User: A tryptophan, with an arginine two places along the same strand, marks a site on a bacterial DUF3024 domain-containing protein. I have a nanobody design against it.

Target: MAFNELDFQRIKKHVGGLCEKRSPVHLRSELRLIYNIENQSVIIFEERPDWRNSDVFTQTEIGKMTFVRSQKVWKLFWMRGNLKWHSYDPLPSASNLESLVAEIDEDPMCCFFG

Starting nanobody: DVQLVESGGGLVQAGGSLRLSCAASGFTISKSLVYWGRQAPGKGREWVSDIFGPDGNTYYASSVKGRFTISRDNAKNTLYLQMNNLKPEDTALYYCVKKAHYIYSPEPYVWGQGTQVTVSS

Predicted complex (target, then binder):
């Protein structure tokens, strides 16, 4: 509802592209990167099989990008040890999604991928 | 291999102090998210404090703010937790945690074995 078709296409291209790049086909049964859209937010998850039951996957939040329509910017958040989303201080926002996806992929502060 | 080894726990009277250490190997603590957590008997895990980035910005759970101080020694690759004015409710197994590398780790987090802190009234 919050995003139009062009928005979904941009999210799929850039965020989906990152998830595809970081989910090599030969490893996808053991590790993959996925995203979900919730309201104005795109949330990236790491997905791994449960160690007790390999048919069940567990998800760990990696990063969140929220579009603020009034400001026309995307905001970037990361998960700290308190299990709450915090603004990503090195690059807290950008006018385009691509810049935030590039920052997540580079991960210069080891915030997203360890 | 990534390892986290905690030490410095023990039995202490209420109002006392302890300093915990977490020796890290296999990665550089100044370039990673490493934090202190604790688990009291019969309770879930609780995040206590973390220190972030090269500038060492610190954050604390409200229950310990003003009493605990997190720090690190980059030359020794070691994380510290100075605990002052200890209370019986601080009794817990204290451990440090690192966000695991996405590709090189089968688990999302690496955990230390922990060091026991017991505060008597």
């Amino acid at each position: 509802m919050a995003f139009n078709e062009l928005d979904f296409q941009r999210i799929k291209k850039h965020v989906g592209g990152l998830c595809e790049k970081r989910s090599p086909v030969h490893l996808r049964s053991e590790l993959r990167l996925i995203y979900n859209i919730e309201n104005q937010s795109v949330i990236i998850f790491e997905e791994r099989p449960d160690w007790r039951n390999s048919d069940v996957f567990t998800q760990t939040e990696i990063g969140k990008m929220t579009f603020v329509r009034s400001q026309k910017v995307w905001k970037l958040f990361w998960m700290r040890g308190n299990l709450k989303w915090h603004s990503y201080d090195p690059l807290p926002s950008a006018s385009n999604l691509e810049s935030l996806v590039a920052e997540i992929d580079e991960d210069p502060m080891c915030c997203f991928f360890g | 291999d990534v390892q986290l080894v905690e030490s410095g726990g023990g039995l202490v009277q209420a109002g006392g102090s302890l300093r915990l250490s977490c020796a890290a190997s296999g990665f550089t603590i100044s370039k990673s998210l490493v934090y202190w957590g604790r688990q009291a008997p019969g309770k879930g895990r609780e995040w206590v404090s973390d220190i972030f980035g090269p500038d060492g910005n610190t954050y604390y759970a409200s229950s310990v703010k003003g009493r605990f101080t997190i720090s690190r020694d980059n030359a020794k690759n070691t994380l510290y937790l100075q605990m002052n004015n200890l209370k019986p409710e601080d009794t817990a197994l204290y451990y440090c945690v690192k966000k695991a590398h996405y590709i090189y780790s089968p688990e999302p987090y690496v955990w230390g074995q922990g060091t026991q802190v017991t505060v008597s009234s």

How do they meet?

Expert: With each chain numbered sequentially, binder L33 and F52 rest on target W78, binder D50 forms a salt bridge with target R80, and CDR3 reaches target R48 and the target's C-terminal tail. All structures and binding effects here are computed, and none is measured.

User: What does Y102R do?

Expert: In CDR3, Y102 lies against target R22, L31, L33, E46 and F113 and makes several hydrogen bonds. The change is predicted to be neutral, so the starting design stays. Arginine keeps only a backbone hydrogen bond to target R48, while binder D50 and K99 gain bonds to the target backbone, which may compensate.

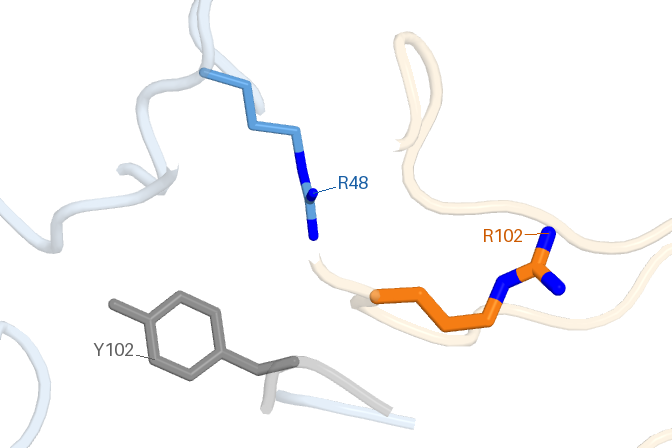
Y102R near target R48, with the old binder laid onto the new pose, the old side chain gray, the new orange and the target blue. Dashes in these pictures mark polar contacts in a single prediction; the discussion ignores those that don't recur across predictions.

User: And K98P?

Expert: K98, in CDR3, only grazes target G114. This mutant is predicted to bind far worse. No reliable pose emerges, perhaps because proline distorts the base of the loop.

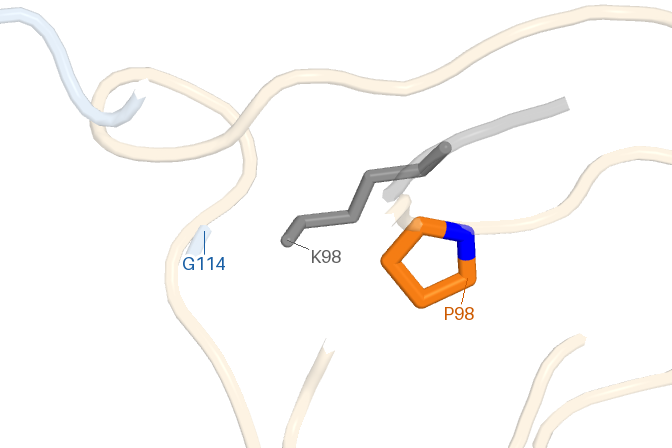
K98P beside target G114.

User: What about G53L/N57D/Y102M/P108Q?

Expert: In CDR2, G53 and N57 brush target M109 and R80 respectively. Y102 fills the patch around target L31, and binder P108 rests on target T60. The mutant underperforms in silico. Its placement is uncertain, and no single change can be blamed.

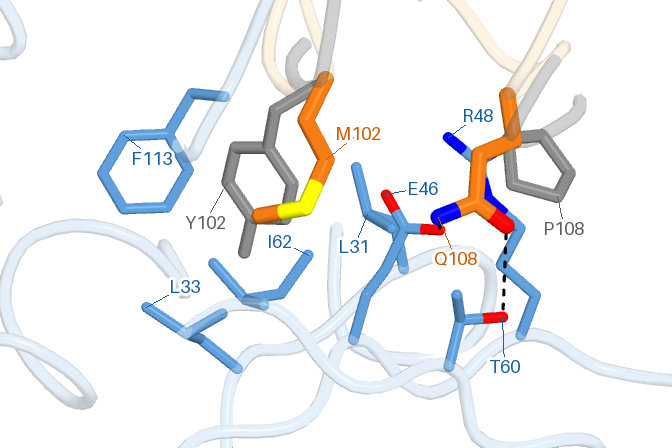
Y102M/P108Q with target L31, E46, R48, T60 and F113.

User: How does Y35S fare?

Expert: Y35, in CDR1, lies against target G81. The mutant is a poorer predicted binder, with no dependable pose. Glycine leaves its backbone open to a flat ring, and serine is probably too short to cover it.

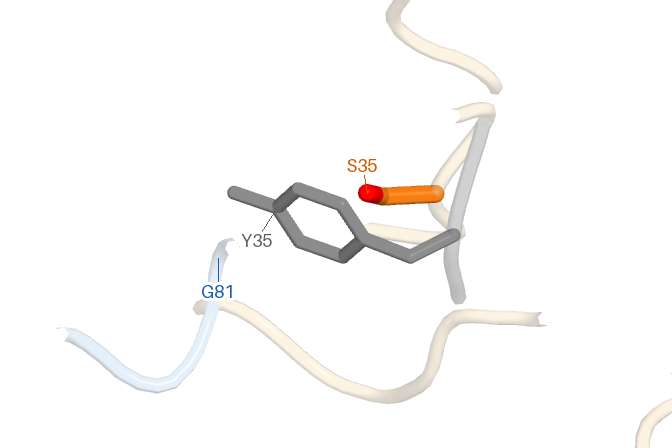
Y35S beside target G81.

User: What happens with K99W/Y102E?

Expert: K99, in CDR3, contacts target C111, F112 and G114, while Y102's neighbors include target E46. The mutant is expected to be a much weaker binder. Its geometry is unresolved, but tryptophan might crowd the tail, and glutamate might repel target E46.

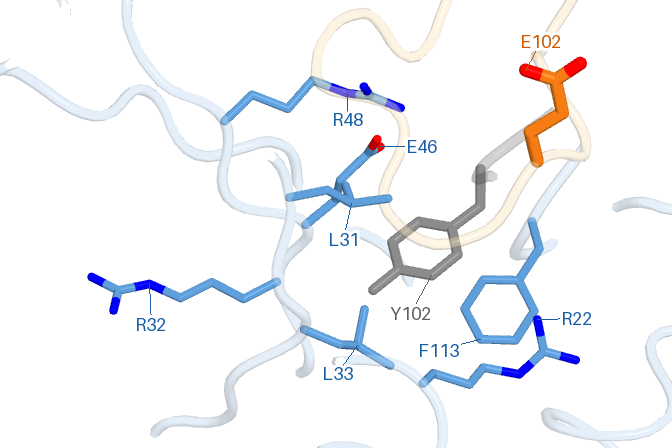
Y102E laid onto the earlier pose, with target R22, L31, E46 and F113.

User: And K98N/K99L?

Expert: K98 skims target G114, and K99 lies along the target's tail. The pair is predicted to be strongly deleterious, leaving no credible pose. Both positive charges disappear, which could matter near the target's terminal carboxylate.

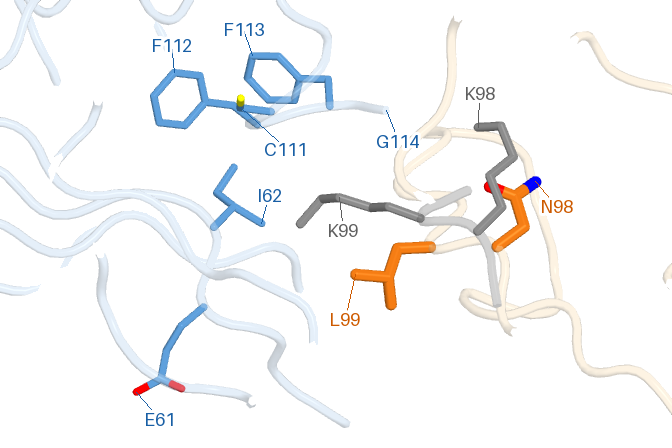
K98N/K99L with target E61, I62 and C111 through G114.

User: What of L33W/F52I/K99L/P108Q?

Expert: Binder L33 and F52 share target W78, K99 meets the tail, and binder P108 touches target T60. This mutant underperforms badly in silico and cannot be placed reliably. Losing K99 is again a suspect, though reshaping the contact with target W78 could also hurt.

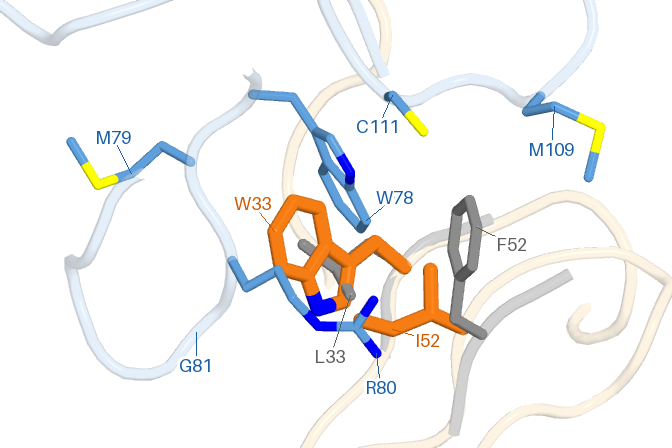
L33W/F52I laid onto the earlier pose, with target W78, R80, M109 and C111.

User: How about Y35L/K99H?

Expert: Y35 covers target G81, and K99 touches target C111, F112 and G114. The result is a far poorer predicted binder, without a settled pose. Leucine lacks the flat ring, and histidine is shorter than lysine and mostly uncharged, so either may contribute.

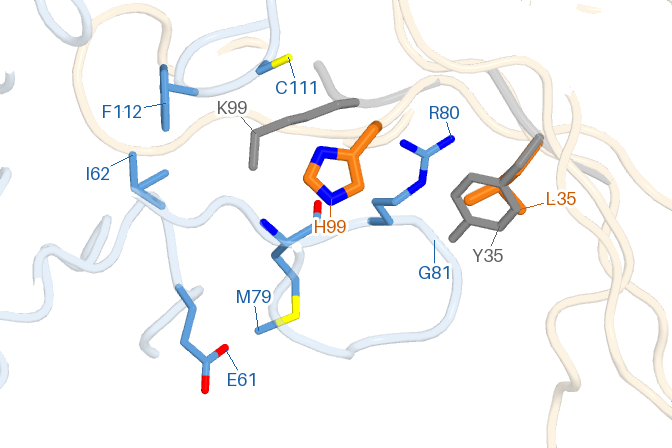
Y35L/K99H laid onto the earlier pose, with target G81, C111 and F112.

User: And K31E/H101G/Y102R/P106D?

Expert: Alongside Y102's broad contacts, the others are faint: K31 with target M109 and C110, H101 with target R48 and the tail, and P106 with target R48. The mutant is predicted to bind much worse. No trustworthy pose explains why, but Y102R alone is neutral, which implicates the other changes or the combination.

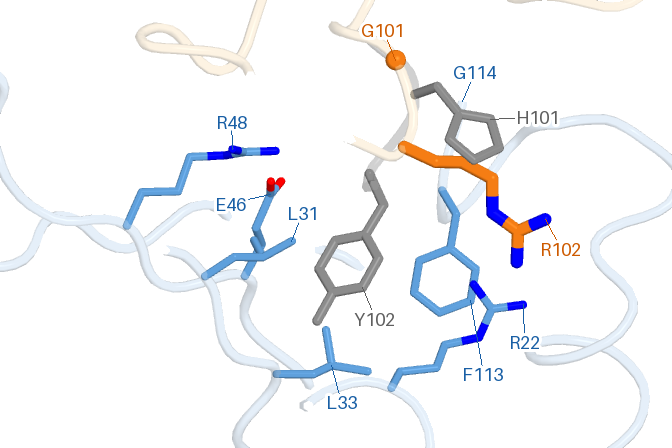
H101G/Y102R laid onto the earlier pose, with target E46, R48, F113 and G114.

User: What does N57D/E107G do?

Expert: N57 lightly touches target R80, as E107 in CDR3 does target R48. The pair is predicted to be beneficial and gives the best design so far. Both new residues make only marginal contact, while binder Y59 gains contact with target H86. Aspartate may suit the nearby arginine, or removing glutamate may ease repulsion from target E46.

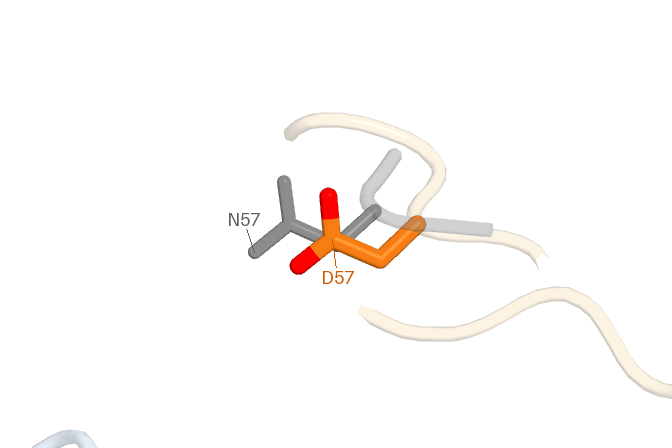
N57D, with no target residue close enough to be drawn.

User: On that background, what about D50R/H101W?

Expert: D50, in CDR2, holds the salt bridge to target R80, and H101 brushes target R48, F113 and G114. This mutant is expected to be a far weaker binder. It has no reliable pose. Setting arginine against arginine is a plausible cause, although tryptophan's bulk may contribute.

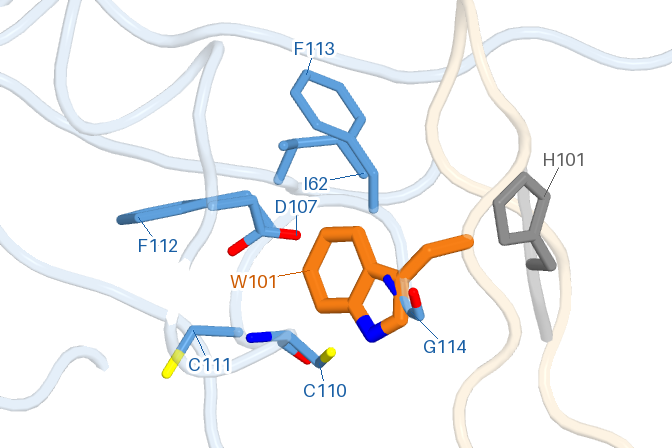
H101W laid onto the earlier pose, with target I62 and C110 through G114.

User: And F52D?

Expert: F52, in CDR2, sits against target W78, M109 and C111. The mutant is predicted to bind worse than the best design so far. Its placement is unclear, but in this background, trading a ring for a charge probably costs hydrophobic contact.

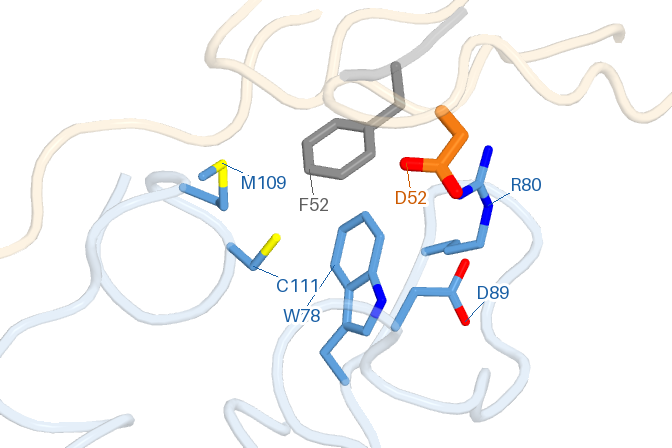
F52D with target W78, R80, M109 and C111.

User: What happens with H101G/Y102H/G107P/P108A?

Expert: H101 and G107 graze target R48, Y102 occupies its patch around target L31, and binder P108 meets target T60. The set is predicted to be deleterious. H102 hydrogen-bonds to target E46 but lacks tyrosine's contacts with target L31 and L33. K99 loses target C111 and F112, and P106 loses a backbone bond to target R48. The reshaped loop may fit less well overall.

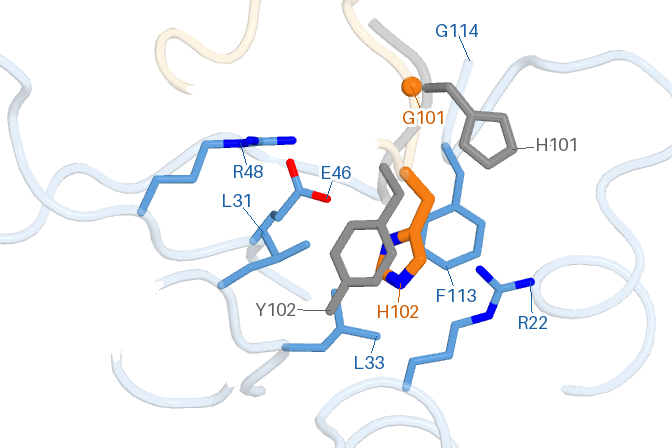
H101G/Y102H with target R22, E46, R48 and F113.

User: How about V34M/F52D/A100V/Y102S?

Expert: V34 has no steady target contact, and A100 skims target F113 and G114. The rings of F52 and Y102 cover the patches around target W78 and L31. The mutant outperforms the best design so far in silico and replaces it.

D52 touches target C111, S102 keeps the backbone bond to target R48, V100 makes only light contact, and M34 still makes no steady one. New hydrogen bonds join binder D50 to the backbone of target G81, and the backbone of binder G53 to that of target M109. Since F52D alone hurts, its effect appears to depend on its companions, which may let the loops settle differently.

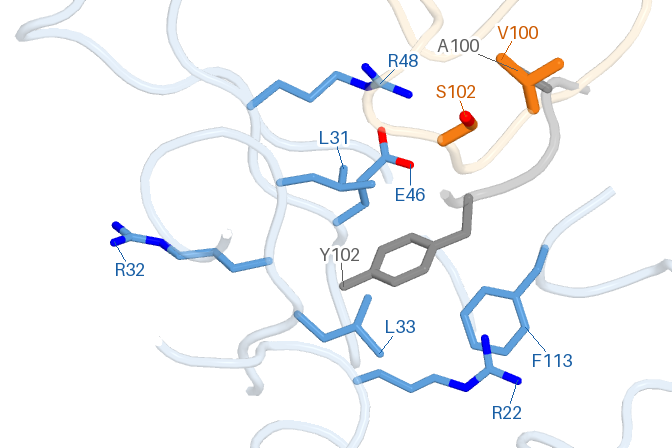
A100V/Y102S with target L31, E46, R48 and F113.

User: From there, what does I103H/G107Y do?

Expert: In CDR3, I103 now leans on target L31, and the backbone of G107 bonds to target R48. The mutant is a much poorer predicted binder, with no convincing pose. Histidine may suit the leucine less well, and tyrosine may disturb a turn that glycine allows.

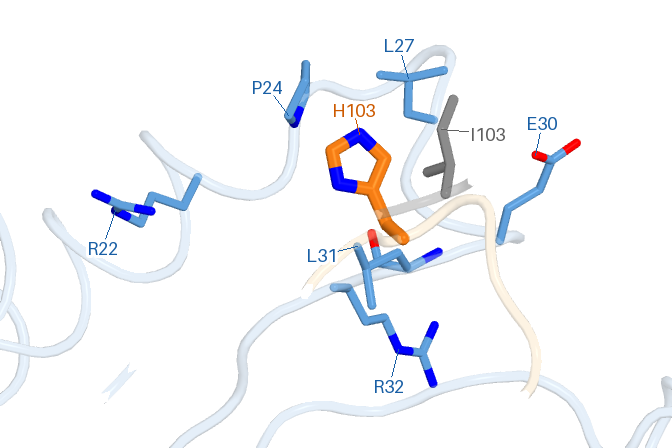
I103H laid onto the earlier pose, with target L27, E30 and L31.

User: And D55G?

Expert: D55, in CDR2, lies against target M109. This mutant is predicted to bind better and becomes the best design so far. G55 has no steady contact and binder P54 loses target P108, so the contacts do not explain the gain. Glycine may relax the turn or spare a charge a nonpolar neighbor.

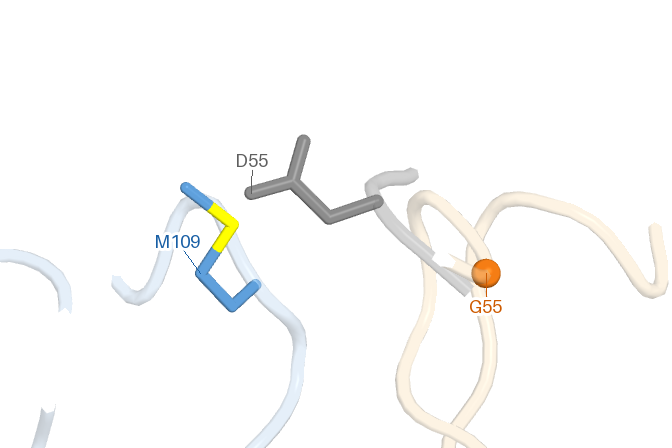
D55G beside target M109.

User: Which design comes out best overall?

Expert: It carries V34M/F52D/D55G/N57D/A100V/Y102S/E107G and is expected to be a much stronger binder than the start, with a confidently modelled interface.

Its sequence is: DVQLVESGGGLVQAGGSLRLSCAASGFTISKSLMYWGRQAPGKGREWVSDIDGPGGDTYYASSVKGRFTISRDNAKNTLYLQMNNLKPEDTALYYCVKKVHSIYSPGPYVWGQGTQVTVSS

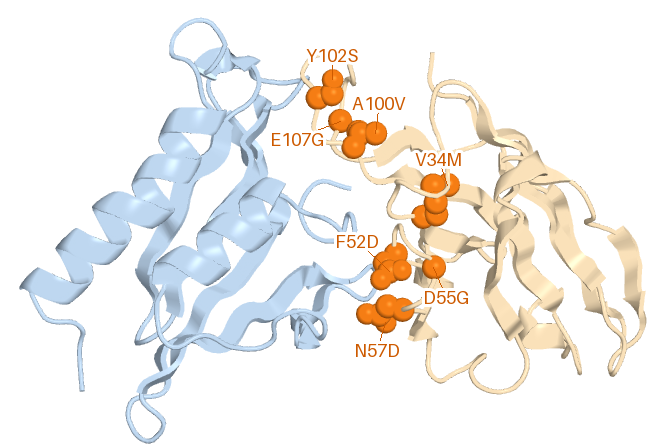
The whole final complex, with the target pale blue, the binder pale orange and side chains that differ from the start as orange spheres.

User: What does this target want from a binder?

Expert: The predictions favor acidic side chains at binder positions 50 and 57, both paired with target R80, although D57 also sits near the like charge of target D89. They favor aromatic cover nearby, with Y35 and W47 over target G81 and Y59 against target R80 and H86. Binder L33 supplies nonpolar contact with target W78, while G53 and P54 hold target M109.

In CDR3, the favored design keeps K99 along the target's tail, H101 hydrogen-bonded to target E46, and hydrophobic I103 against target L27 and L31. The small residues S102, S105 and G107 offer their backbones to target R48. Rings at 52 and 102 are dispensable in the right combination, and glycine is preferred to aspartate at 55.

The predictions argue against proline at 98, serine at 35 and F52D on its own. Replacing K99, reversing the charge at 50 and I103H/G107Y also look unfavorable, though that evidence comes only from combined changes.